Scientist: Which surface of the target does this nanobody cover?

Colleague: A helical face of the flagellar protein FliT from Methylobacter, where exposed leucines and a tryptophan lie among charged and polar side chains. Every structure and binding outcome here comes from prediction, and nothing has been measured.

Scientist: The target sequence, possibly a single domain of the protein, is: MSLSIQQNKLAEIIDFTDKMLGYANAGDWESVDALQRIRDGVITDLFSDSVIVEADFLAEQIRHILKVDKEIMALGWLYRNDLQEQLRKIQQGKSAVKAYSAL

The starting nanobody is: QVQLVESGGGSVQPGESLRLSCQASGRISDFPVMAWYRQAPGKQRELVARILSTRPISYGDSAWGRFTISRDNTRNTVYLQMTSLNVEDTAVYYCNGVRADDPDPGRVEEYWGRGTQVTVSS

Structure prediction before any mutation:
Amino acid sequence: MSLSIQQNKLAEIIDFTDKMLGYANAGDWESVDALQRIRDGVITDLFSDSVIVEADFLAEQIRHILKVDKEIMALGWLYRNDLQEQLRKIQQGKSAVKAYSAL
Amino acid sequence: QVQLVESGGGSVQPGESLRLSCQASGRISDFPVMAWYRQAPGKQRELVARILSTRPISYGDSAWGRFTISRDNTRNTVYLQMTSLNVEDTAVYYCNGVRADDPDPGRVEEYWGRGTQVTVSS
């Protein structure tokens, strides 16, 4: 794998990472999941051969990816927590209706 | 254990501005997500603005175009600049942060401040 091909794959990985954050921030978790699968494929392809990209540059890009992935994870936790709270409120409403109906 | 402490609330007239501050007892660089929420009497808590460590800003519908969130990692402070305030902005404003030590989902911790009152009235 040539240096220019590796640089293009790394740029694709960064682009997918940034787009995943945009979708996560917009609450579109289906798109996040879809892009993650594509990005994982490109990551696998890049590291399937000896990486000859300059080490400091590669490390900087990896730090960016990991930092953004941490943000996506935190947004995902907030989303799931909010869904659990909404489900509790729905179950409370169902319990009240059931109790009323049973009278 | 991180504490979030809001300040800068108060009473103002319609059309005026306020800047809220949220001071963290720890490093906010450890918080990939920080936000301002608000809760008016008798209403559910709603998102006002969210800021990420690498990227901008989500705003709630009520805040769009009037409020600006920012962060200063050196001072461990998140700000909410509010302009063109109206009576519907009267609420308790809460600072919120999500701390992540590791990509492990079991290590995410959510923190809330105690809130600061903003009152917009004649």

Numbering each chain sequentially, with no antibody scheme, how do they meet?

Colleague: The binder's CDR2 reaches target Leu21, Asn25, Glu71 and Leu75. CDR1 lies against Lys70, Glu71, Ala74 and Leu75, and CDR3 against Lys70, Ala74, Trp77 and Leu78. Each mutant is compared with the parent sequence, meaning the best design so far.

Scientist: Take T54S+P105L+V108I. In CDR2, Thr54 rests on target Lys67 and Glu71 and hydrogen-bonds to the latter. In CDR3, Pro105 grazes target Met73 and Val108 lies on Trp77. What happens?

Colleague: Computed binding goes up, and this becomes the parent sequence. Ser54 keeps the hydrogen bonds without the packing, Leu105 has no steady partner, and Ile108 stays on Trp77. Binder Arg55 loses its salt bridge to target Asp18 and its contact with Leu21. The larger isoleucine may cover the tryptophan better, but no mutation is isolated.

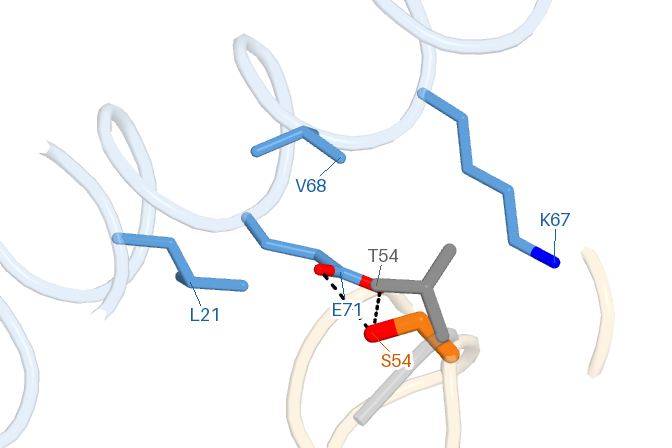
T54S beside target Leu21, Lys67, Val68 and Glu71, with the old side chain gray, the new one orange and target residues blue. Here and below, any dashes link polar atoms that lie close in one sampled model; a bond that most other predictions lack is treated as absent in the text.

Scientist: What about P32A? That CDR1 proline sits against target Lys70, Glu71 and Ala74.

Colleague: It ranks about the same, so the parent sequence stays. Ala32 keeps Lys70 and Glu71 but leaves Ala74, while binder Ala100 picks up Lys70. The proline ring seems dispensable.

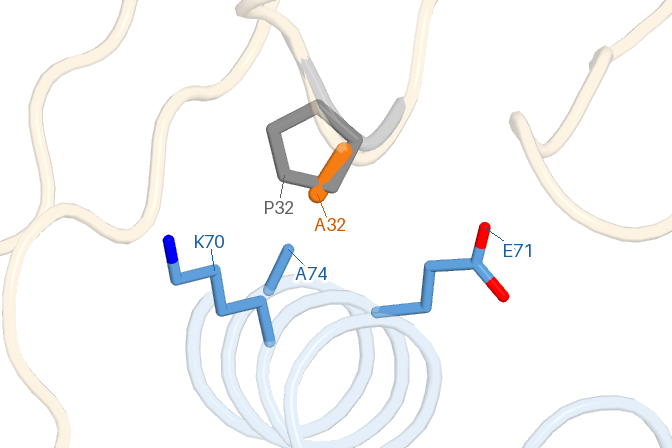
P32A with target Lys70, Glu71 and Ala74.

Scientist: And L52I+S53D+G106L? In CDR2, Leu52 nestles against target Leu21, Glu71 and Leu75, and Ser53 hydrogen-bonds to Glu71. Gly106 in CDR3 skims Met73.

Colleague: Predicted affinity decreases sharply, and the mutant is dropped. The binder cannot be placed reliably, so its contacts are unknown. Aspartate could be repelled by Glu71, and isoleucine branches closer to the backbone than leucine, which may spoil the fit.

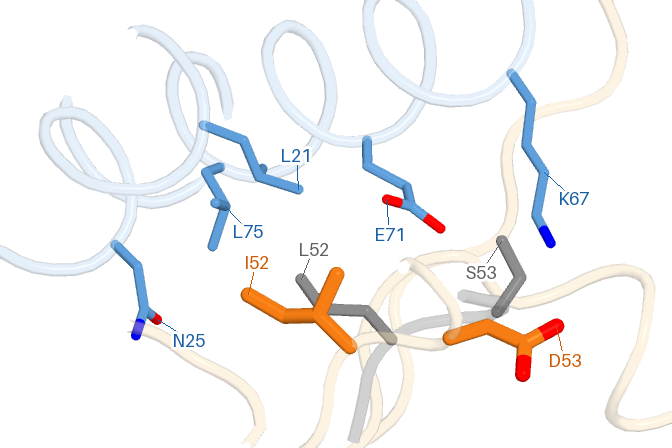
L52I+S53D near target Leu21, Asn25, Lys67, Glu71 and Leu75.

Scientist: How does L52E+P103A fare? Leu52 has those same neighbors, and Pro103 in CDR3 leans on target Lys70.

Colleague: It is expected to be a weaker binder and is set aside. Glu52 hydrogen-bonds to target Asn25 and still touches Glu71, but leaves both leucines. Ala103 loses Lys70, although binder Ala100 now touches that lysine and Asp102 forms a salt bridge with it. Those gains probably cannot repay the lost hydrophobic contact.

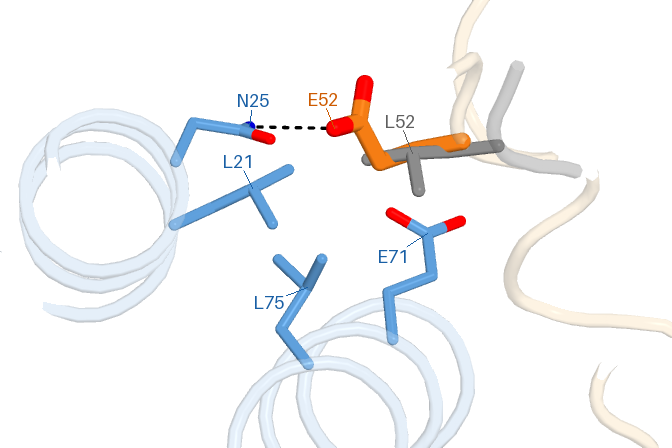
L52E among target Leu21, Asn25, Glu71 and Leu75.

Scientist: Then L52F+S53N+V98A? Leu52 covers the target leucines, Ser53 bonds to Glu71, and Val98 in CDR3 contacts Ala74 and Leu78.

Colleague: That ranks far lower, with no dependable binding arrangement, and we keep the parent sequence. Phenylalanine is hydrophobic but may be too bulky here, while alanine could leave a gap over Leu78. Asparagine may contribute too.

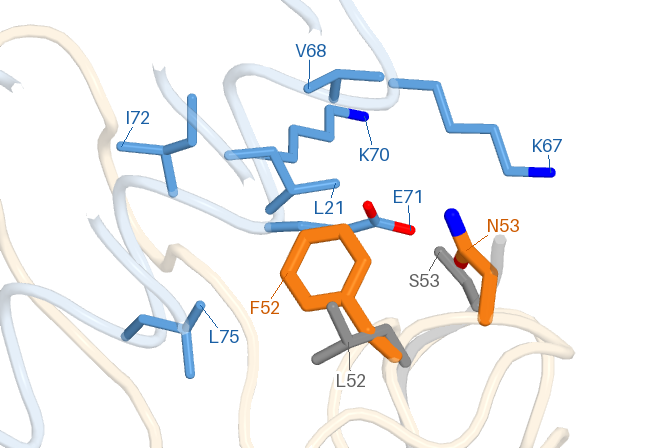
L52F+S53N laid onto the parent sequence's pose, near target Leu21, Lys67, Glu71 and Leu75.

Scientist: Consider L52H+S58N+P103Y. Besides Leu52 on the target leucines, this involves Ser58 in CDR2, hydrogen-bonded to Asn25, and Pro103 on Lys70.

Colleague: Computed binding goes down steeply, so none is kept. The mutant's position is uncertain, but a polar histidine ring plausibly suits the leucines poorly. Every replacement of Leu52 has accompanied a loss, though always alongside other mutations.

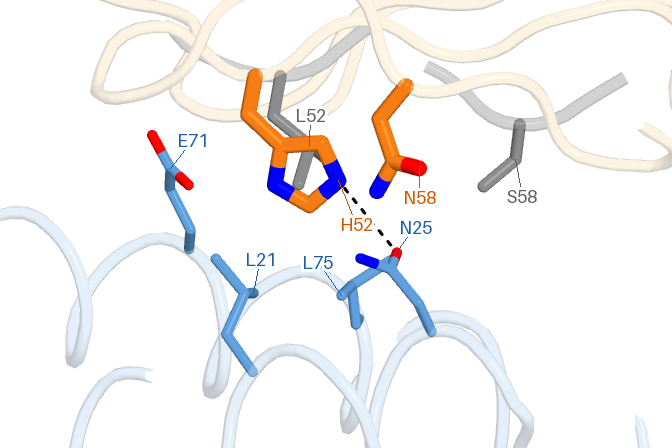
L52H+S58N with target Leu21, Asn25, Glu71 and Leu75.

Scientist: What of S54W+V98Y+I108M? Ser54 hydrogen-bonds to target Glu71, Val98 meets Ala74 and Leu78, and Ile108 meets Trp77.

Colleague: A much weaker binder is expected, and it is discarded. No trustworthy complex emerges. Tryptophan removes a hydroxyl that suits Glu71, and both new aromatic rings may crowd sites that held small residues, but their effects cannot be separated from the methionine's.

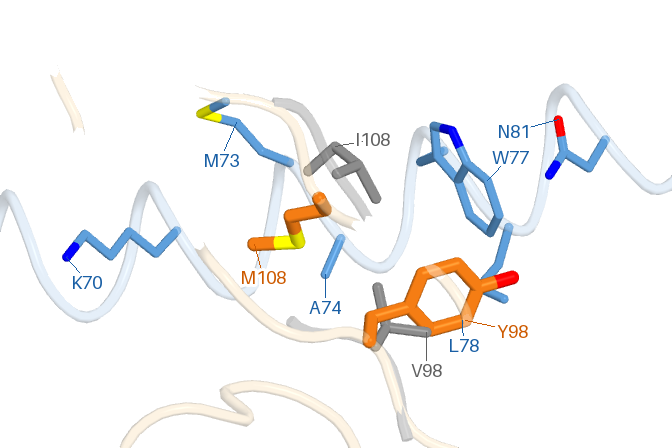
I108M+V98Y laid onto the parent sequence's pose, near target Met73, Ala74, Trp77 and Leu78.

Scientist: Now F31I+P32A+I57T. Phe31 in CDR1 and Ile57 in CDR2 have no lasting target contact, while Pro32 touches Lys70, Glu71 and Ala74.

Colleague: Predicted affinity increases, and all three carry forward. Ile31 remains out of contact, Ala32 touches only Glu71, and Thr57 makes a backbone hydrogen bond to target Asn25. Binder Val98 gains Trp77 and Ala100 gains Lys70, while Leu52 leaves Glu71. P32A alone was neutral, so the other mutations or the combination probably matter, perhaps through the bond to Asn25.

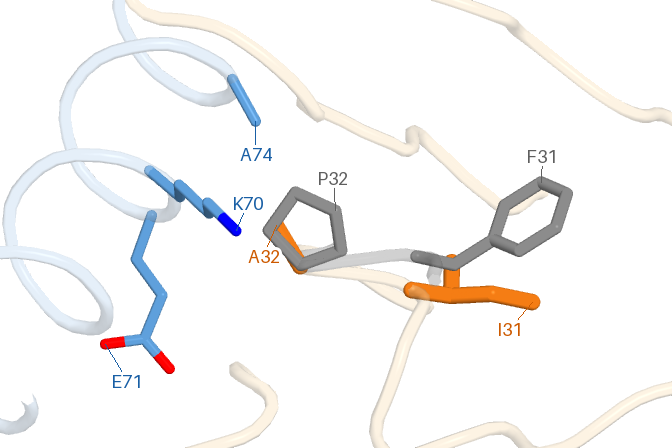
P32A+F31I near target Lys70, Glu71 and Ala74.

Scientist: And R55G+P103D? Arg55 in CDR2 has no steady partner at this point, and Pro103 only brushes target Met73.

Colleague: This mutant ranks higher and takes over as the parent sequence. Neither new residue holds a target contact, but binder Asp102 now packs against Lys70. Altered loop flexibility or charge might help; the contacts explain little.

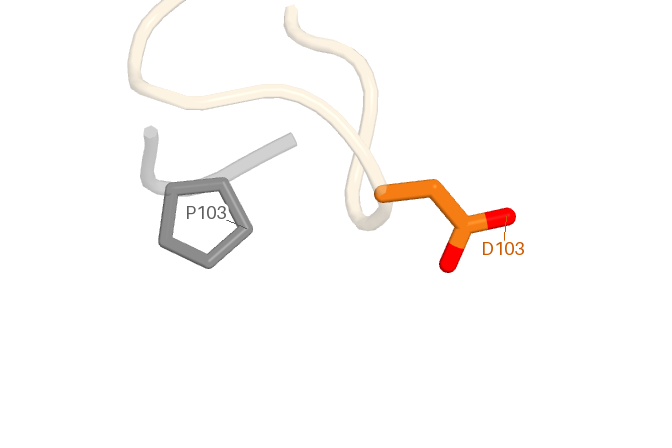
P103D, with the earlier binder laid onto the new pose and no target residue close enough to draw.

Scientist: What does D102H do? That CDR3 aspartate lies against target Lys70 and forms a salt bridge with it.

Colleague: Computed binding holds level, and Asp102 stays. Histidine gives up the salt bridge but spreads over target Leu66, Lys70 and Met73, which may compensate.

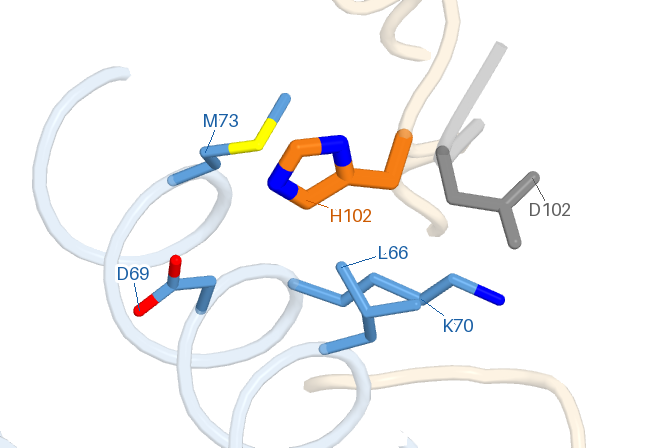
D102H with target Leu66, Asp69, Lys70 and Met73.

Scientist: And D102L, replacing that same partner of Lys70?

Colleague: Predicted affinity is essentially unchanged, as is the parent sequence. Leu102 contacts target Leu66, Asp69 and Lys70, and binder Ile108 gains Met73. Charge pairing and broader packing look interchangeable here.

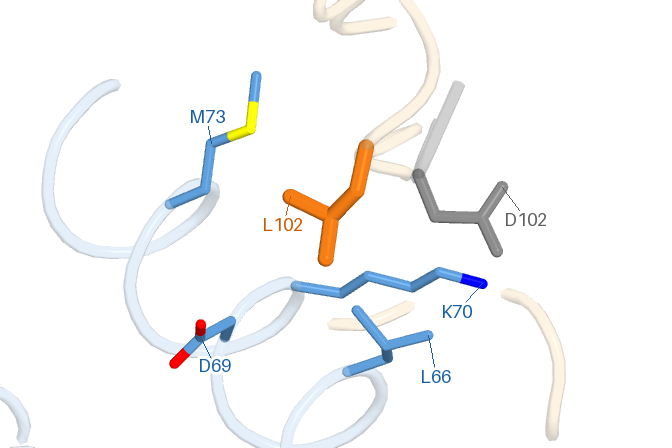
D102L with target Leu66, Asp69, Lys70 and Met73.

Scientist: How about R50L+S54T+G106I? Arg50 in CDR2 lies along target Leu75, Ser54 bonds to Glu71, and Gly106 just reaches Met73.

Colleague: It ranks much lower, without a credible placement, and is abandoned. Threonine at position 54 bonded to Glu71 in the starting design, so suspicion falls more on losing the arginine or putting a bulky residue in place of the flexible glycine.

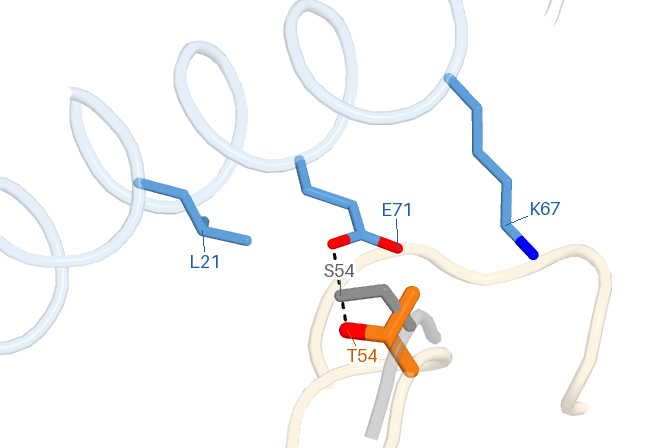
S54T near target Leu21, Lys67 and Glu71.

Scientist: What about S53G alone? Ser53 hydrogen-bonds to target Glu71 through both backbone and side chain.

Colleague: It is expected to bind about as well, and Ser53 is retained. Glycine only grazes target Lys67 and Glu71, so the serine's bonds appear dispensable, perhaps because binder Ser54 is still there. If aspartate and asparagine hurt earlier, their size or charge is a likelier cause than the missing hydroxyl.

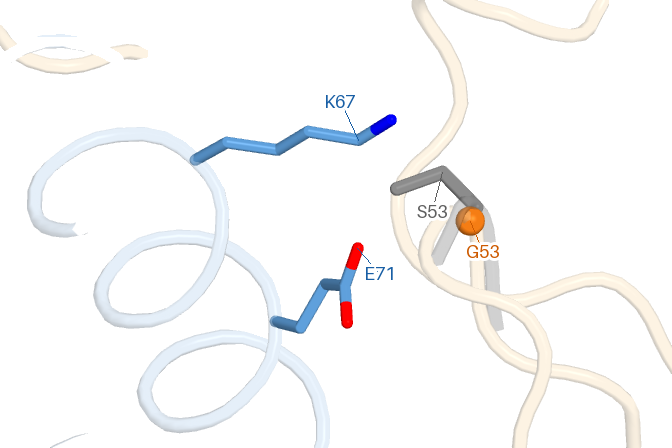
S53G beside target Lys67 and Glu71.

Scientist: And S58K? Ser58 now makes only glancing contact with target Asn25.

Colleague: Computed binding goes up, and Lys58 joins the parent sequence. The lysine itself merely brushes target Asn25 and Ala26, but binder Arg50 gains hydrogen bonds to the backbone and side chain of Asn25. The benefit may therefore be indirect, through better positioning of the arginine.

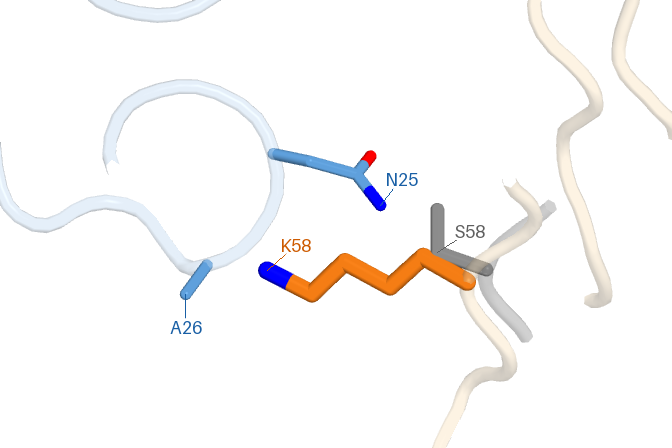
S58K beside target Asn25 and Ala26.

Scientist: Take R50L+A100W. Arg50 holds target Asn25 and rests on Leu75, while Ala100 in CDR3 touches Lys70.

Colleague: Predicted affinity decreases greatly, so neither is adopted. Leu50 keeps Leu75 but cannot replace the side-chain hydrogen bonds. Trp100 contacts Lys70 and Met73, binder Val33 gains Ala74, and Lys58 packs against Asn25 and bonds to its backbone. Both mutants carrying R50L fare badly, which suggests the arginine matters, though the tryptophan's bulk could also cost something.

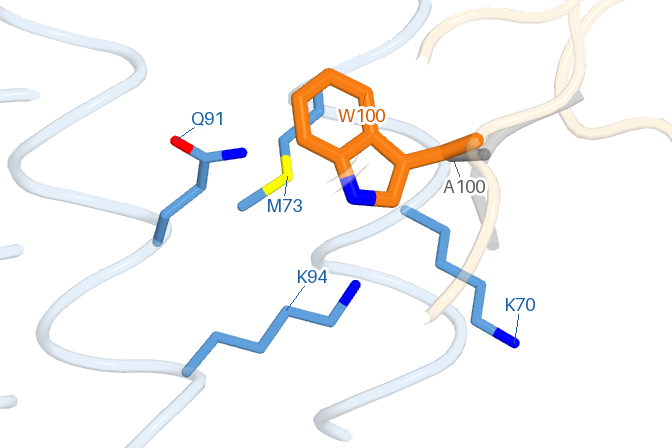
A100W, with the earlier binder laid onto the new pose, near target Lys70, Met73, Gln91 and Lys94.

Scientist: What happens with I28L+G106T? Ile28 in CDR1 has no consistent target contact, and Gly106 skims Met73.

Colleague: The ranking hardly moves, and the parent sequence stands. Leu28 stays out of contact and Thr106 still only skims Met73, while binder Leu105 replaces Asp102 against Lys70. Position 106 apparently tolerates a branched side chain, which weakens the case against it in earlier mutants.

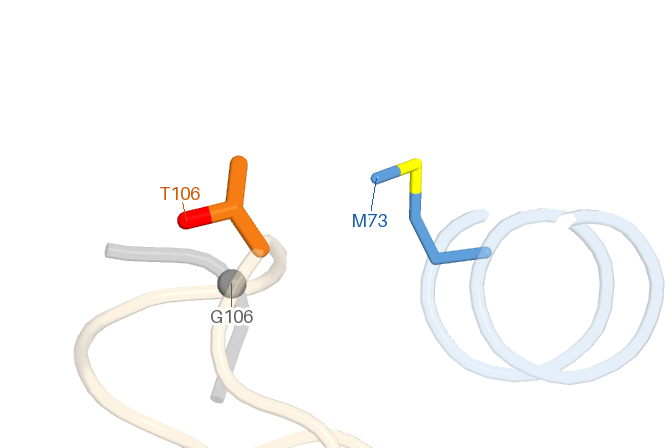
G106T beside target Met73.

Scientist: Which design comes out best overall?

Colleague: The one carrying F31I+P32A+T54S+R55G+I57T+S58K+P103D+P105L+V108I. It ranks far higher than the start, and its interface is predicted with confidence. Its sequence is: QVQLVESGGGSVQPGESLRLSCQASGRISDIAVMAWYRQAPGKQRELVARILSSGPTKYGDSAWGRFTISRDNTRNTVYLQMTSLNVEDTAVYYCNGVRADDDDLGRIEEYWGRGTQVTVSS

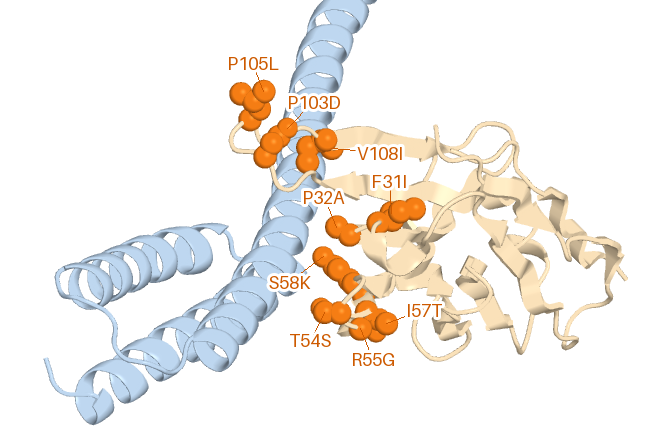
The final complex, with the target pale blue, the binder pale orange and side chains that differ from the start as orange spheres.

Scientist: So what does this target want from a binder?

Colleague: The predictions favor moderately sized aliphatic side chains on its hydrophobic patches: binder Leu52 on target Leu21 and Leu75, Val33 on Leu75 and Leu78, Val98 on Ala74, Trp77 and Leu78, and Ile108 on Trp77. Binder Glu110 also lies on Trp77, and framework Gln44 bonds to target Lys89, though neither was varied.

They also favor hydrogen-bond partners for target Glu71 and Asn25. Small residues at binder positions 53 and 54 suit Glu71, with a hydroxyl at 54 and serine or glycine at 53. Arg50 and Thr57 engage Asn25, with Lys58 apparently supporting the arginine. Binder positions 32 and 102 are more forgiving.

The predictions argue against replacing Leu52 or Arg50, putting an acid beside Glu71, or placing large aromatics at 54, 98 or 100. Those warnings all come from combined mutations, so each remains an inference.